Designing an antibody against a putative snRNP Sm-like protein

The most distinctive residue at this site on the putative snRNP Sm-like protein was a tyrosine on a strand, which offered a binder both backbone hydrogen bonds and an aromatic ring. Beside it lay a hydrophobic patch and a helix bearing acids and amides.

The target sequence was: MLERGLMGQRPLDILNESLNGPVIVKLKDGRVFRGELQGYDIHMNLVMDKTEEVAEGAVARNIGTVIVRGDNVVYISP

The starting antibody Fv was: VH: QVQLVQSGAEVKKPGSSVKVSCKASGGSFSITGVSWVRQAPGQGLEWMGGIFRVFGVINYAQKFQGRVTITADESSAYMELSSLRSEDTAVYYCATAKFTGIGYLLEYWGQGTLVTVSS VL: DIQMTQSPSTLSASVGDRVTITCRASQNIKKYLAWYQQKPGKAPNLLIYKASKLHTGVPSRFSGSGSGTEFTLTISSLQPDDLATYYCQQGYGPPTFGQGTKVEVK

Computed backbone of the complex, before any changes:
Amino acid sequence: MLERGLMGQRPLDILNESLNGPVIVKLKDGRVFRGELQGYDIHMNLVMDKTEEVAEGAVARNIGTVIVRGDNVVYISP
Amino acid sequence: QVQLVQSGAEVKKPGSSVKVSCKASGGSFSITGVSWVRQAPGQGLEWMGGIFRVFGVINYAQKFQGRVTITADESSAYMELSSLRSEDTAVYYCATAKFTGIGYLLEYWGQGTLVTVSS
Amino acid sequence: DIQMTQSPSTLSASVGDRVTITCRASQNIKKYLAWYQQKPGKAPNLLIYKASKLHTGVPSRFSGSGSGTEFTLTISSLQPDDLATYYCQQGYGPPTFGQGTKVEVK
């Protein structure tokens, strides 16, 4: 059995490395959120805390706790 | 930091049900999941199930499927175990949980609730 | 279910000793592994998650390592306060715990 070939890194594994740590999330409508990753599901829906919206290189507003639906995400960066 | 405070010890007869409560203070269950874990006297830890309201997720360990019901609102979580037997004598813990797809990370635990099942 | 097996079941060591506890998973769980400490009469406390990440407030003498199916908890210099039972838990699927390792301090 070739278990090593089945153990490749998956998108959820990358999210798990960021649990309780910083993430940056780009949304389909162009907004950029940064905050702490507090949880996720198999659809890459995210719970973020201490979340800020970033616009034009600066904090546009403080959001706090937000649920980001996976289908609205362009990218997630640790 | 969230603290979890559980309801007091209970003595139950076989065939009855028990409902243990877990109240969050300094936080809530709005975005934080809750898992329930039990420990029979002198034994190890056994996960029973968990609820993650923000994702609409409730999971039960196969062993308890059909006997356990887990619910929660913003400040409290509940675990009800039915058709009690003597082997259900245990300390029941709630714990805050972060959902990681199918699994859970259990971070902060309540003080435990002793449930004794005897005739 | 993913089975978690700890060894040893019990160990006795002196203050200052290096203590190592192992945990084996029945299948590859990558780094979805947590360690808990349970002192007598108390609730468990999270020590380590993501196999090697120290939880907030945990003393630096605790460390974790491993990936895949084999994981290790190390206490670099055992203290009297470390009298406890230690449990591993996988979070790759529905949570399961190892059977525990009771650490006695001489």
């Amino acid at each position: 059995m070739l278990e090593r070939g089945l153990m490749g890194q998956r998108p959820l594994d990358i999210l798990n490395e960021s649990l309780n740590g910083p993430v940056i999330v780009k949304l389909k409508d162009g907004r950029v959120f940064r905050g702490e990753l507090q949880g996720y599901d198999i659809h890459m829906n995210l719970v973020m805390d201490k979340t800020e919206e970033v616009a034009e290189g600066a904090v546009a507003r403080n959001i706090g706790t937000v649920i980001v639906r996976g289908d609205n995400v362009v990218y997630i960066s640790p | 930091q969230v603290q979890l405070v559980q309801s007091g010890a209970e003595v139950k007869k076989p065939g009855s049900s028990v409902k243990v409560s877990c109240k969050a203070s300094g936080g809530s269950f709005s975005i934080t999941g809750v898992s329930w874990v039990r420990q029979a006297p002198g034994q190890g830890l056994e996960w029973m199930g968990g609820i993650f309201r923000v994702f609409g997720v409730i999971n039960y360990a196969q062993k308890f499927q059909g006997r356990v019901t887990i619910t929660a609102d913003e400040s409290s979580a509940y675990m009800e175990l039915s058709s009690l037997r003597s082997e259900d004598t245990a300390v029941y813990y709630c714990a805050t949980a972060k959902f990681t797809g199918i699994g859970y990370l259990l971070e902060y635990w309540g003080q435990g609730t002793l449930v004794t099942v005897s005739s | 279910d993913i089975q978690m097996t700890q060894s040893p079941s019990t160990l006795s060591a002196s203050v200052g000793d290096r203590v190592t506890i192992t945990c084996r998973a029945s299948q590859n769980i990558k780094k979805y592994l947590a360690w808990y400490q349970q002192k007598p009469g108390k609730a468990p406390n999270l020590l380590i998650y993501k196999a090697s990440k120290l939880h907030t407030g945990v003393p630096s003498r605790f460390s974790g390592s491993g990936s895949g199916t084999e994981f290790t908890l190390t206490i670099s210099s055992l203290q009297p306060d470390d009298l406890a039972t230690y449990y591993c838990q996988q979070g790759y699927g529905p949570p399961t715990f190892g059977q525990g390792t009771k650490v006695e301090v001489k």

Numbering ran sequentially along each chain, with antibody residues marked heavy or light. At the start, heavy CDR3 paired with the backbone of target Tyr40, heavy CDR2 covered the patch around target Val47, and the light chain met the helix. Every structure and outcome here was computed, and none was measured in an assay. Each design was made from, and compared with, the best one so far, called the parent.

The first design changed heavy Phe29 to Leu and heavy Thr100 to Ile. The phenylalanine had no steady target contact, while the threonine rested on target Tyr40. In this binder, the edits reduced predicted binding, and the parent stayed. No reliable pose emerged, so crowding of the tyrosine by the larger isoleucine was only a possibility.

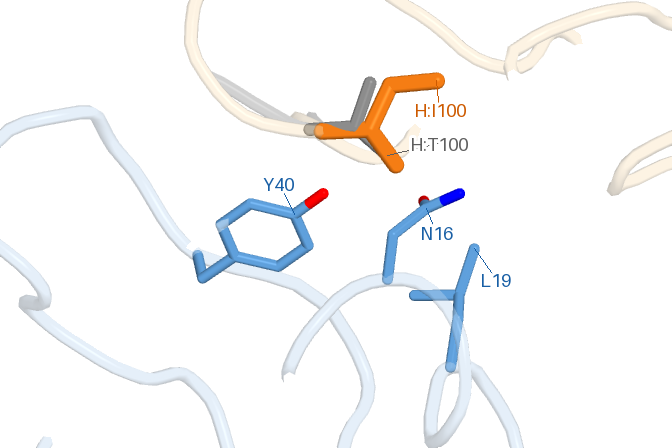
Heavy Thr100 to Ile is shown near target Asn16, Leu19 and Tyr40, with the old side chain gray, the new one orange and the target blue. Throughout, dashed lines are the polar contacts of just the one model drawn; only those that persist from model to model count as bonds in the text.

Heavy Thr100 to Ser came with heavy Glu107 to Asn. The threonine lay against target Tyr40, and the glutamate hydrogen-bonded to target Asn20. For this pair, the computed binding verdict was strongly unfavorable. The antibody could not be placed with confidence. Serine lacks a methyl group and asparagine is shorter than glutamate, so either contact may have suffered.

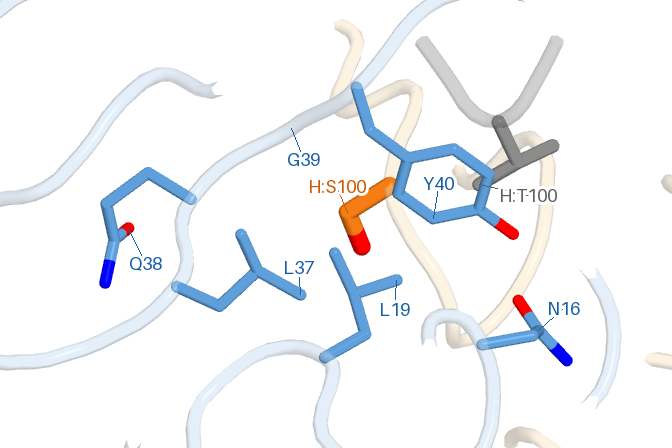
Heavy Thr100 to Ser is overlaid on the parent's pose near target Leu19 and Tyr40.

Next, heavy Leu106 to Ala was paired with light Lys50 to His. The leucine had no steady contact, while the lysine lay against target Glu17 and bonded to the backbone there and at Leu19. When these edits were modeled, the complex was stabilized, and this design became the parent. Light His50 hydrogen-bonded to target Asn16 and packed against Asn16 and Glu17. Light Lys53 picked up the target Glu17 backbone, although light Tyr49 lost its bond to target Asn20. The compact polar ring probably suited the helix, but heavy Ala106, still without a steady contact, could have helped indirectly.

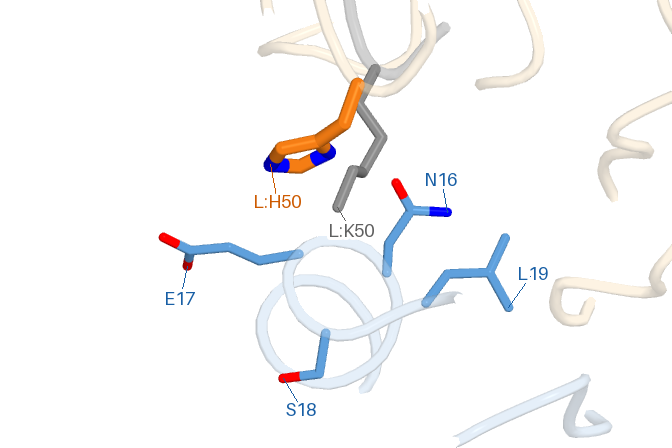
Light Lys50 to His is shown beside target Asn16, Glu17 and Leu19.

Heavy Lys98 to Asn and heavy Phe99 to Thr altered neighbors in CDR3. The lysine touched target Leu19 and hydrogen-bonded to Asn20 and Gln38. The phenylalanine paired backbones with target Tyr40 and leaned on Asp41. In this binder, the edits sharply reduced predicted binding and left the pose uncertain. The shorter side chains plausibly failed to reach their partners.

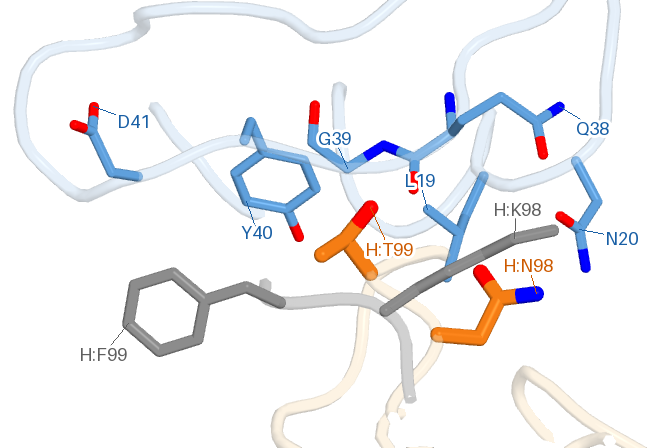
Heavy Lys98 to Asn and Phe99 to Thr are overlaid on the parent's pose near target Asn20, Gln38, Tyr40 and Asp41.

Heavy Ile102 to Ala accompanied the reversal of light His50 to Lys. The isoleucine had no steady contact, and the histidine engaged target Asn16 and Glu17. Here the predicted binding verdict was strongly unfavorable. The lysine regained its backbone bonds but did not engage target Asn16, and the alanine found no partner. Heavy-chain packing also shifted, with heavy Val54 leaving target Val47 and heavy Phe55 trading target Gly39 for Ile67, which suggested a disturbance beyond the edited positions.

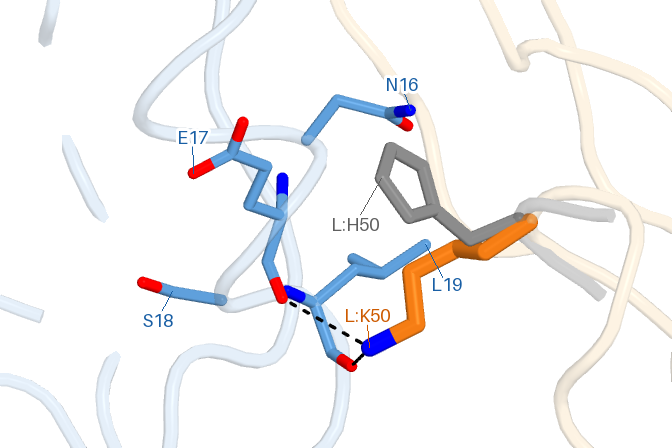
Light His50 to Lys is shown beside target Asn16, Glu17 and Leu19.

Heavy Phe99 to Leu and heavy Leu105 to Phe followed. The phenylalanine sat at target Tyr40 and Asp41, and the leucine against target Leu19. When this exchange was modeled, the complex was greatly destabilized. With no trustworthy pose, lost packing at the first position could not be told from excess bulk at the second.

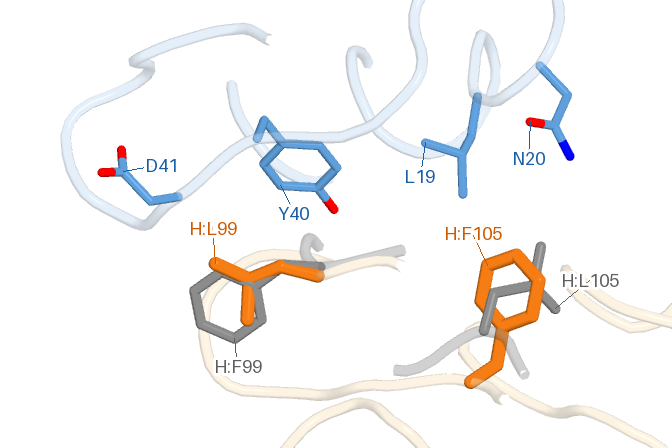
Heavy Phe99 to Leu and Leu105 to Phe are shown with target Leu19, Tyr40 and Asp41.

Another design combined heavy Leu105 to Asn with light Tyr92 to Asn. The leucine packed against target Leu19, whereas the tyrosine only grazed target Arg10. In this binder, the edits greatly reduced predicted binding, and no clear placement emerged. A polar amide was probably a poor substitute in a contact between leucines.

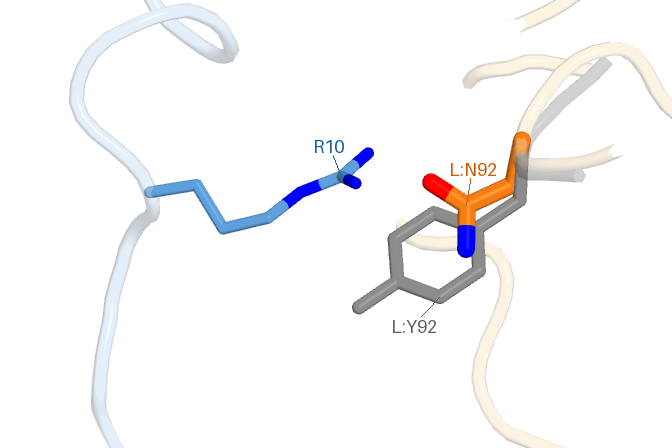
Light Tyr92 to Asn is overlaid on the parent's pose near target Arg10.

Heavy Phe55 to Tyr was then joined to heavy Phe99 to Leu. The former ring spanned target Gly39, Tyr40, Asp41, Asn45 and Val47, and the latter residue leaned on Asp41. The computed binding verdict was strongly unfavorable, with the pose unresolved. The added hydroxyl may have lacked room, but heavy Leu99 had already appeared in a much poorer design and could have explained the loss alone.

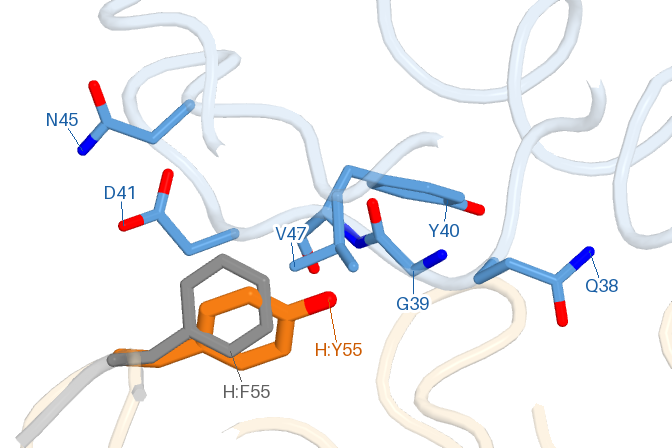
Heavy Phe55 to Tyr is overlaid on the parent's pose near target Tyr40, Asn45 and Val47.

Heavy Val54 to Ile and heavy Phe55 to Lys both fell in CDR2. The valine touched target Val47 and Ile67, and the phenylalanine covered the strands around Tyr40 and Val47. When the pair was modeled, the complex was severely destabilized. No dependable contacts could be read, but placing a charge on a partly hydrophobic surface was a likely cost.

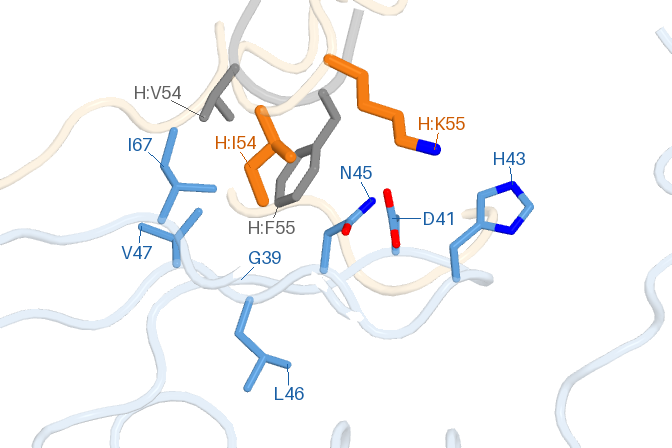
Heavy Val54 to Ile and Phe55 to Lys are shown with target Asp41, Val47 and Ile67.

Heavy Phe99 to Tyr came with light Tyr92 to Thr. The heavy residue held target Tyr40 and Asp41, and the light one brushed target Arg10. In this binder, the edits boosted predicted binding, and both were carried forward. Heavy Tyr99 kept the backbone bond and the packing, while light Thr92 made no steady contact. Keeping a ring apparently preserved the fit, but the contacts did not explain the gain.

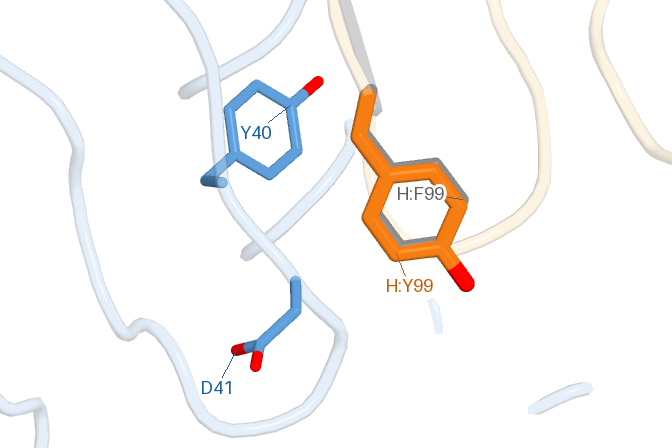
Heavy Phe99 to Tyr is shown with target Tyr40 and Asp41.

The next edits were heavy Phe55 to His and heavy Glu107 to Thr, replacing the ring over the target strands and a hydrogen-bond partner of target Asn20. The predicted binding verdict was strongly unfavorable, and the antibody found no convincing position. Histidine, smaller and more polar than phenylalanine, may have covered the patch poorly.

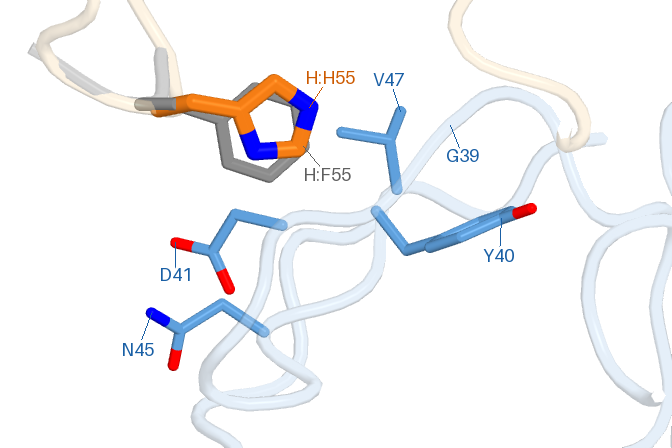
Heavy Phe55 to His is overlaid on the parent's pose near target Tyr40, Asn45 and Val47.

Light Lys30 to Asn was combined with light His50 to Lys. In the parent, the lysine formed a salt bridge with target Asp13, and the histidine bonded to target Asn16. When these edits were modeled, the complex was destabilized. Light Asn30 touched target Asp13 and bonded to the Gly8 backbone, but the salt bridge was gone. Light Lys50 returned to the target Glu17 backbone, and light Lys53 lost its bond there. Histidine again seemed preferable at light position 50, though it was never tested alone.

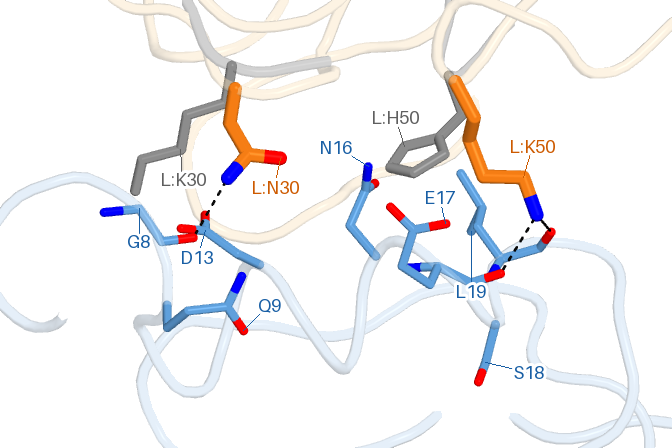
Light Lys30 to Asn and His50 to Lys are shown with target Gly8, Asp13, Asn16 and Glu17.

Heavy Thr100 to Ser and heavy Gly101 to Asn both concerned target Tyr40, which the threonine packed against and the glycine bonded backbone to backbone. In this binder, the edits sharply reduced predicted binding, leaving no reliable pose. Glycine allows backbone shapes that other residues resist, so its loss may have distorted the loop, although the serine was also suspect.

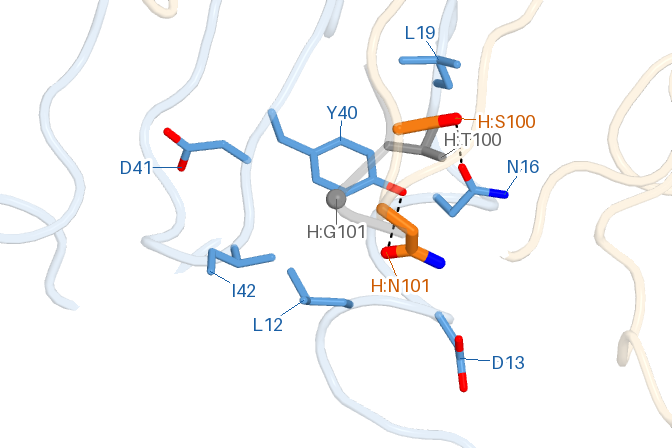
Heavy Thr100 to Ser and Gly101 to Asn are shown with target Asn16, Tyr40 and Ile42.

Heavy Glu107 to Ile and light Tyr49 to Asp met at target Asn20, where the glutamate hydrogen-bonded and the framework tyrosine packed. The computed binding verdict was neutral, and the parent was kept. Heavy Ile107 packed against target Asn20, light Asp49 skimmed the surface, and heavy Lys98 lost its bond to Asn20. Those hydrogen bonds thus seemed dispensable, unless new packing, such as heavy Phe52 on target Gln38 and Gly39, compensated.

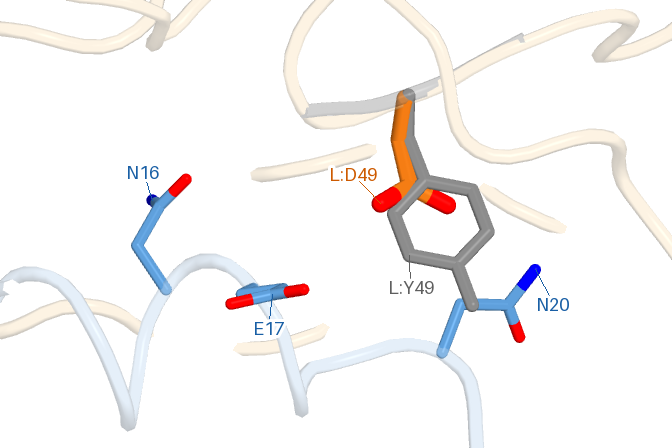
Light Tyr49 to Asp is shown near target Asn16, Glu17 and Asn20, with the parent laid onto the new pose.

Heavy Phe52 to Ser was paired with heavy Ile102 to Glu. In the parent, the phenylalanine had no steady contact and the isoleucine just reached target Leu12. When the edits were modeled, the complex was stabilized, and this design became the parent. Heavy Glu102 formed a salt bridge with target Arg10, while heavy Ser52 remained without a partner. The new charge pair was the likeliest reason, even though the positive light Lys30 now also lay near that arginine.

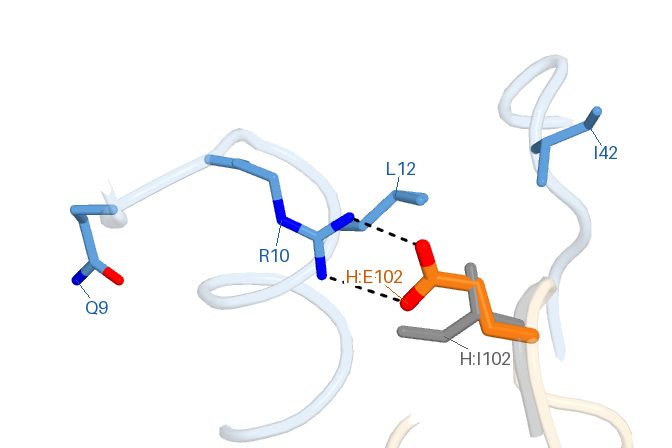
Heavy Ile102 to Glu is shown with target Arg10, Leu12 and Ile42.

Light Lys30 to Val and light Tyr49 to Met followed. The lysine bridged to target Asp13 and bonded to the Gly8 backbone, and the tyrosine now bonded to target Asn20 and the Leu19 backbone. In this binder, the edits reduced predicted binding. The valine only grazed target Leu6 and Asp13, and the methionine packed on Leu19 and Asn20 without hydrogen bonds. The lost polar contacts probably outweighed any relief of repulsion from target Arg10.

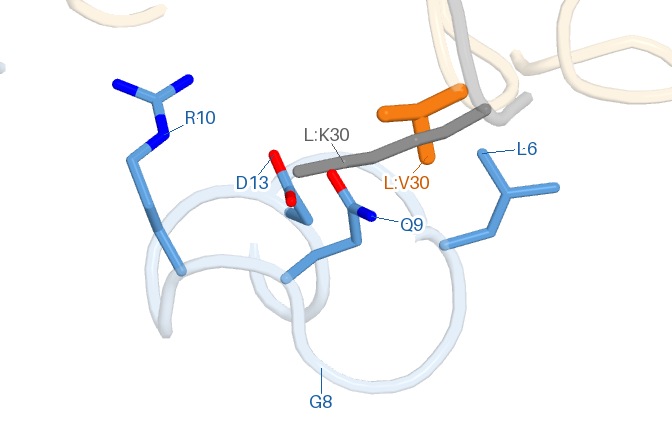
Light Lys30 to Val is shown with target Gly8, Arg10 and Asp13.

Heavy Leu105 to Ala and light Tyr49 to Val shortened side chains that touched target Leu19 and Asn20, respectively. The predicted binding verdict was strongly unfavorable. The pose was uncertain, but the smaller residues may have left a gap over the target leucine.

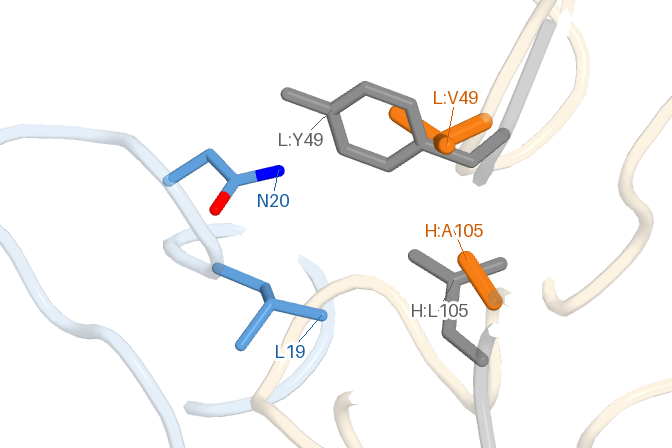
Heavy Leu105 to Ala and light Tyr49 to Val are overlaid on the parent's pose near target Leu19 and Asn20.

Heavy Lys98 to Asp came with light Tyr49 to Asn. Both old residues engaged target Leu19 and Asn20, and the lysine also bonded to target Gln38. When the pair was modeled, the complex was greatly destabilized and had no dependable pose. Because light Tyr49 had once been replaced without net cost, suspicion fell on exchanging a long hydrogen-bond donor for a short acid.

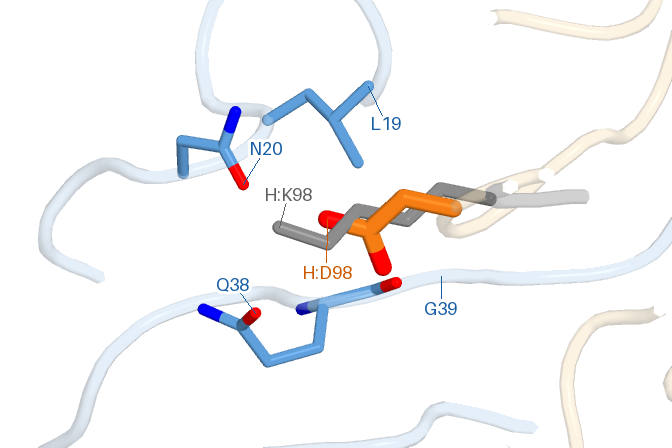
Heavy Lys98 to Asp is overlaid on the parent's pose near target Leu19, Asn20 and Gln38.

The best design overall carried heavy Phe52 to Ser, Phe99 to Tyr, Ile102 to Glu and Leu106 to Ala, with light Lys50 to His and Tyr92 to Thr. It was predicted to bind far better than the start, through a confidently modeled interface.

Its sequence was: VH: QVQLVQSGAEVKKPGSSVKVSCKASGGSFSITGVSWVRQAPGQGLEWMGGISRVFGVINYAQKFQGRVTITADESSAYMELSSLRSEDTAVYYCATAKYTGEGYLAEYWGQGTLVTVSS VL: DIQMTQSPSTLSASVGDRVTITCRASQNIKKYLAWYQQKPGKAPNLLIYHASKLHTGVPSRFSGSGSGTEFTLTISSLQPDDLATYYCQQGTGPPTFGQGTKVEVK

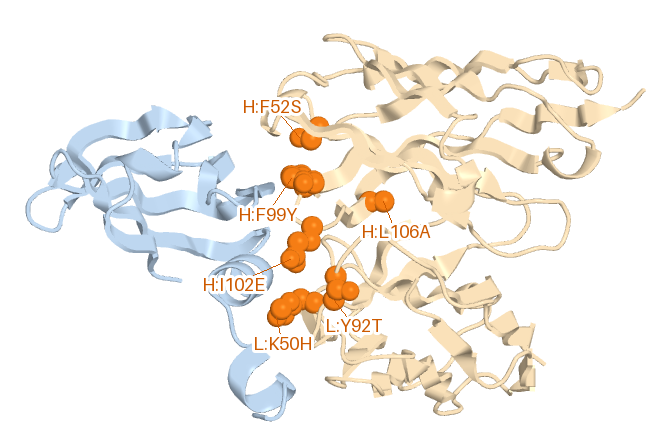
The whole final complex is shown with the target pale blue, the binder pale orange and the side chains that differ from the start as orange spheres.

Because edits came in pairs, the preferences of single positions remained inferences. The predictions favored a heavy CDR3 paired with the backbone of target Tyr40, with an aromatic residue at heavy 99, threonine at 100 and glycine at 101. Around it, they favored heavy Phe55 as a nonpolar ring over the strands, heavy Leu105 against target Leu19, and the long heavy Lys98 reaching target Gln38.

Along the helix and its preceding loop, they favored complementary polar groups: an acid at heavy 102 for target Arg10, lysine at light 30 for target Asp13, and histidine at light 50 for target Asn16. Heavy 107 and light 49 appeared more tolerant. The predictions argued against adding polarity at heavy 55, removing the ring at heavy 99, shortening heavy 98, changing the size or polarity of heavy 100 or 105, and giving up the salt bridge to target Asp13.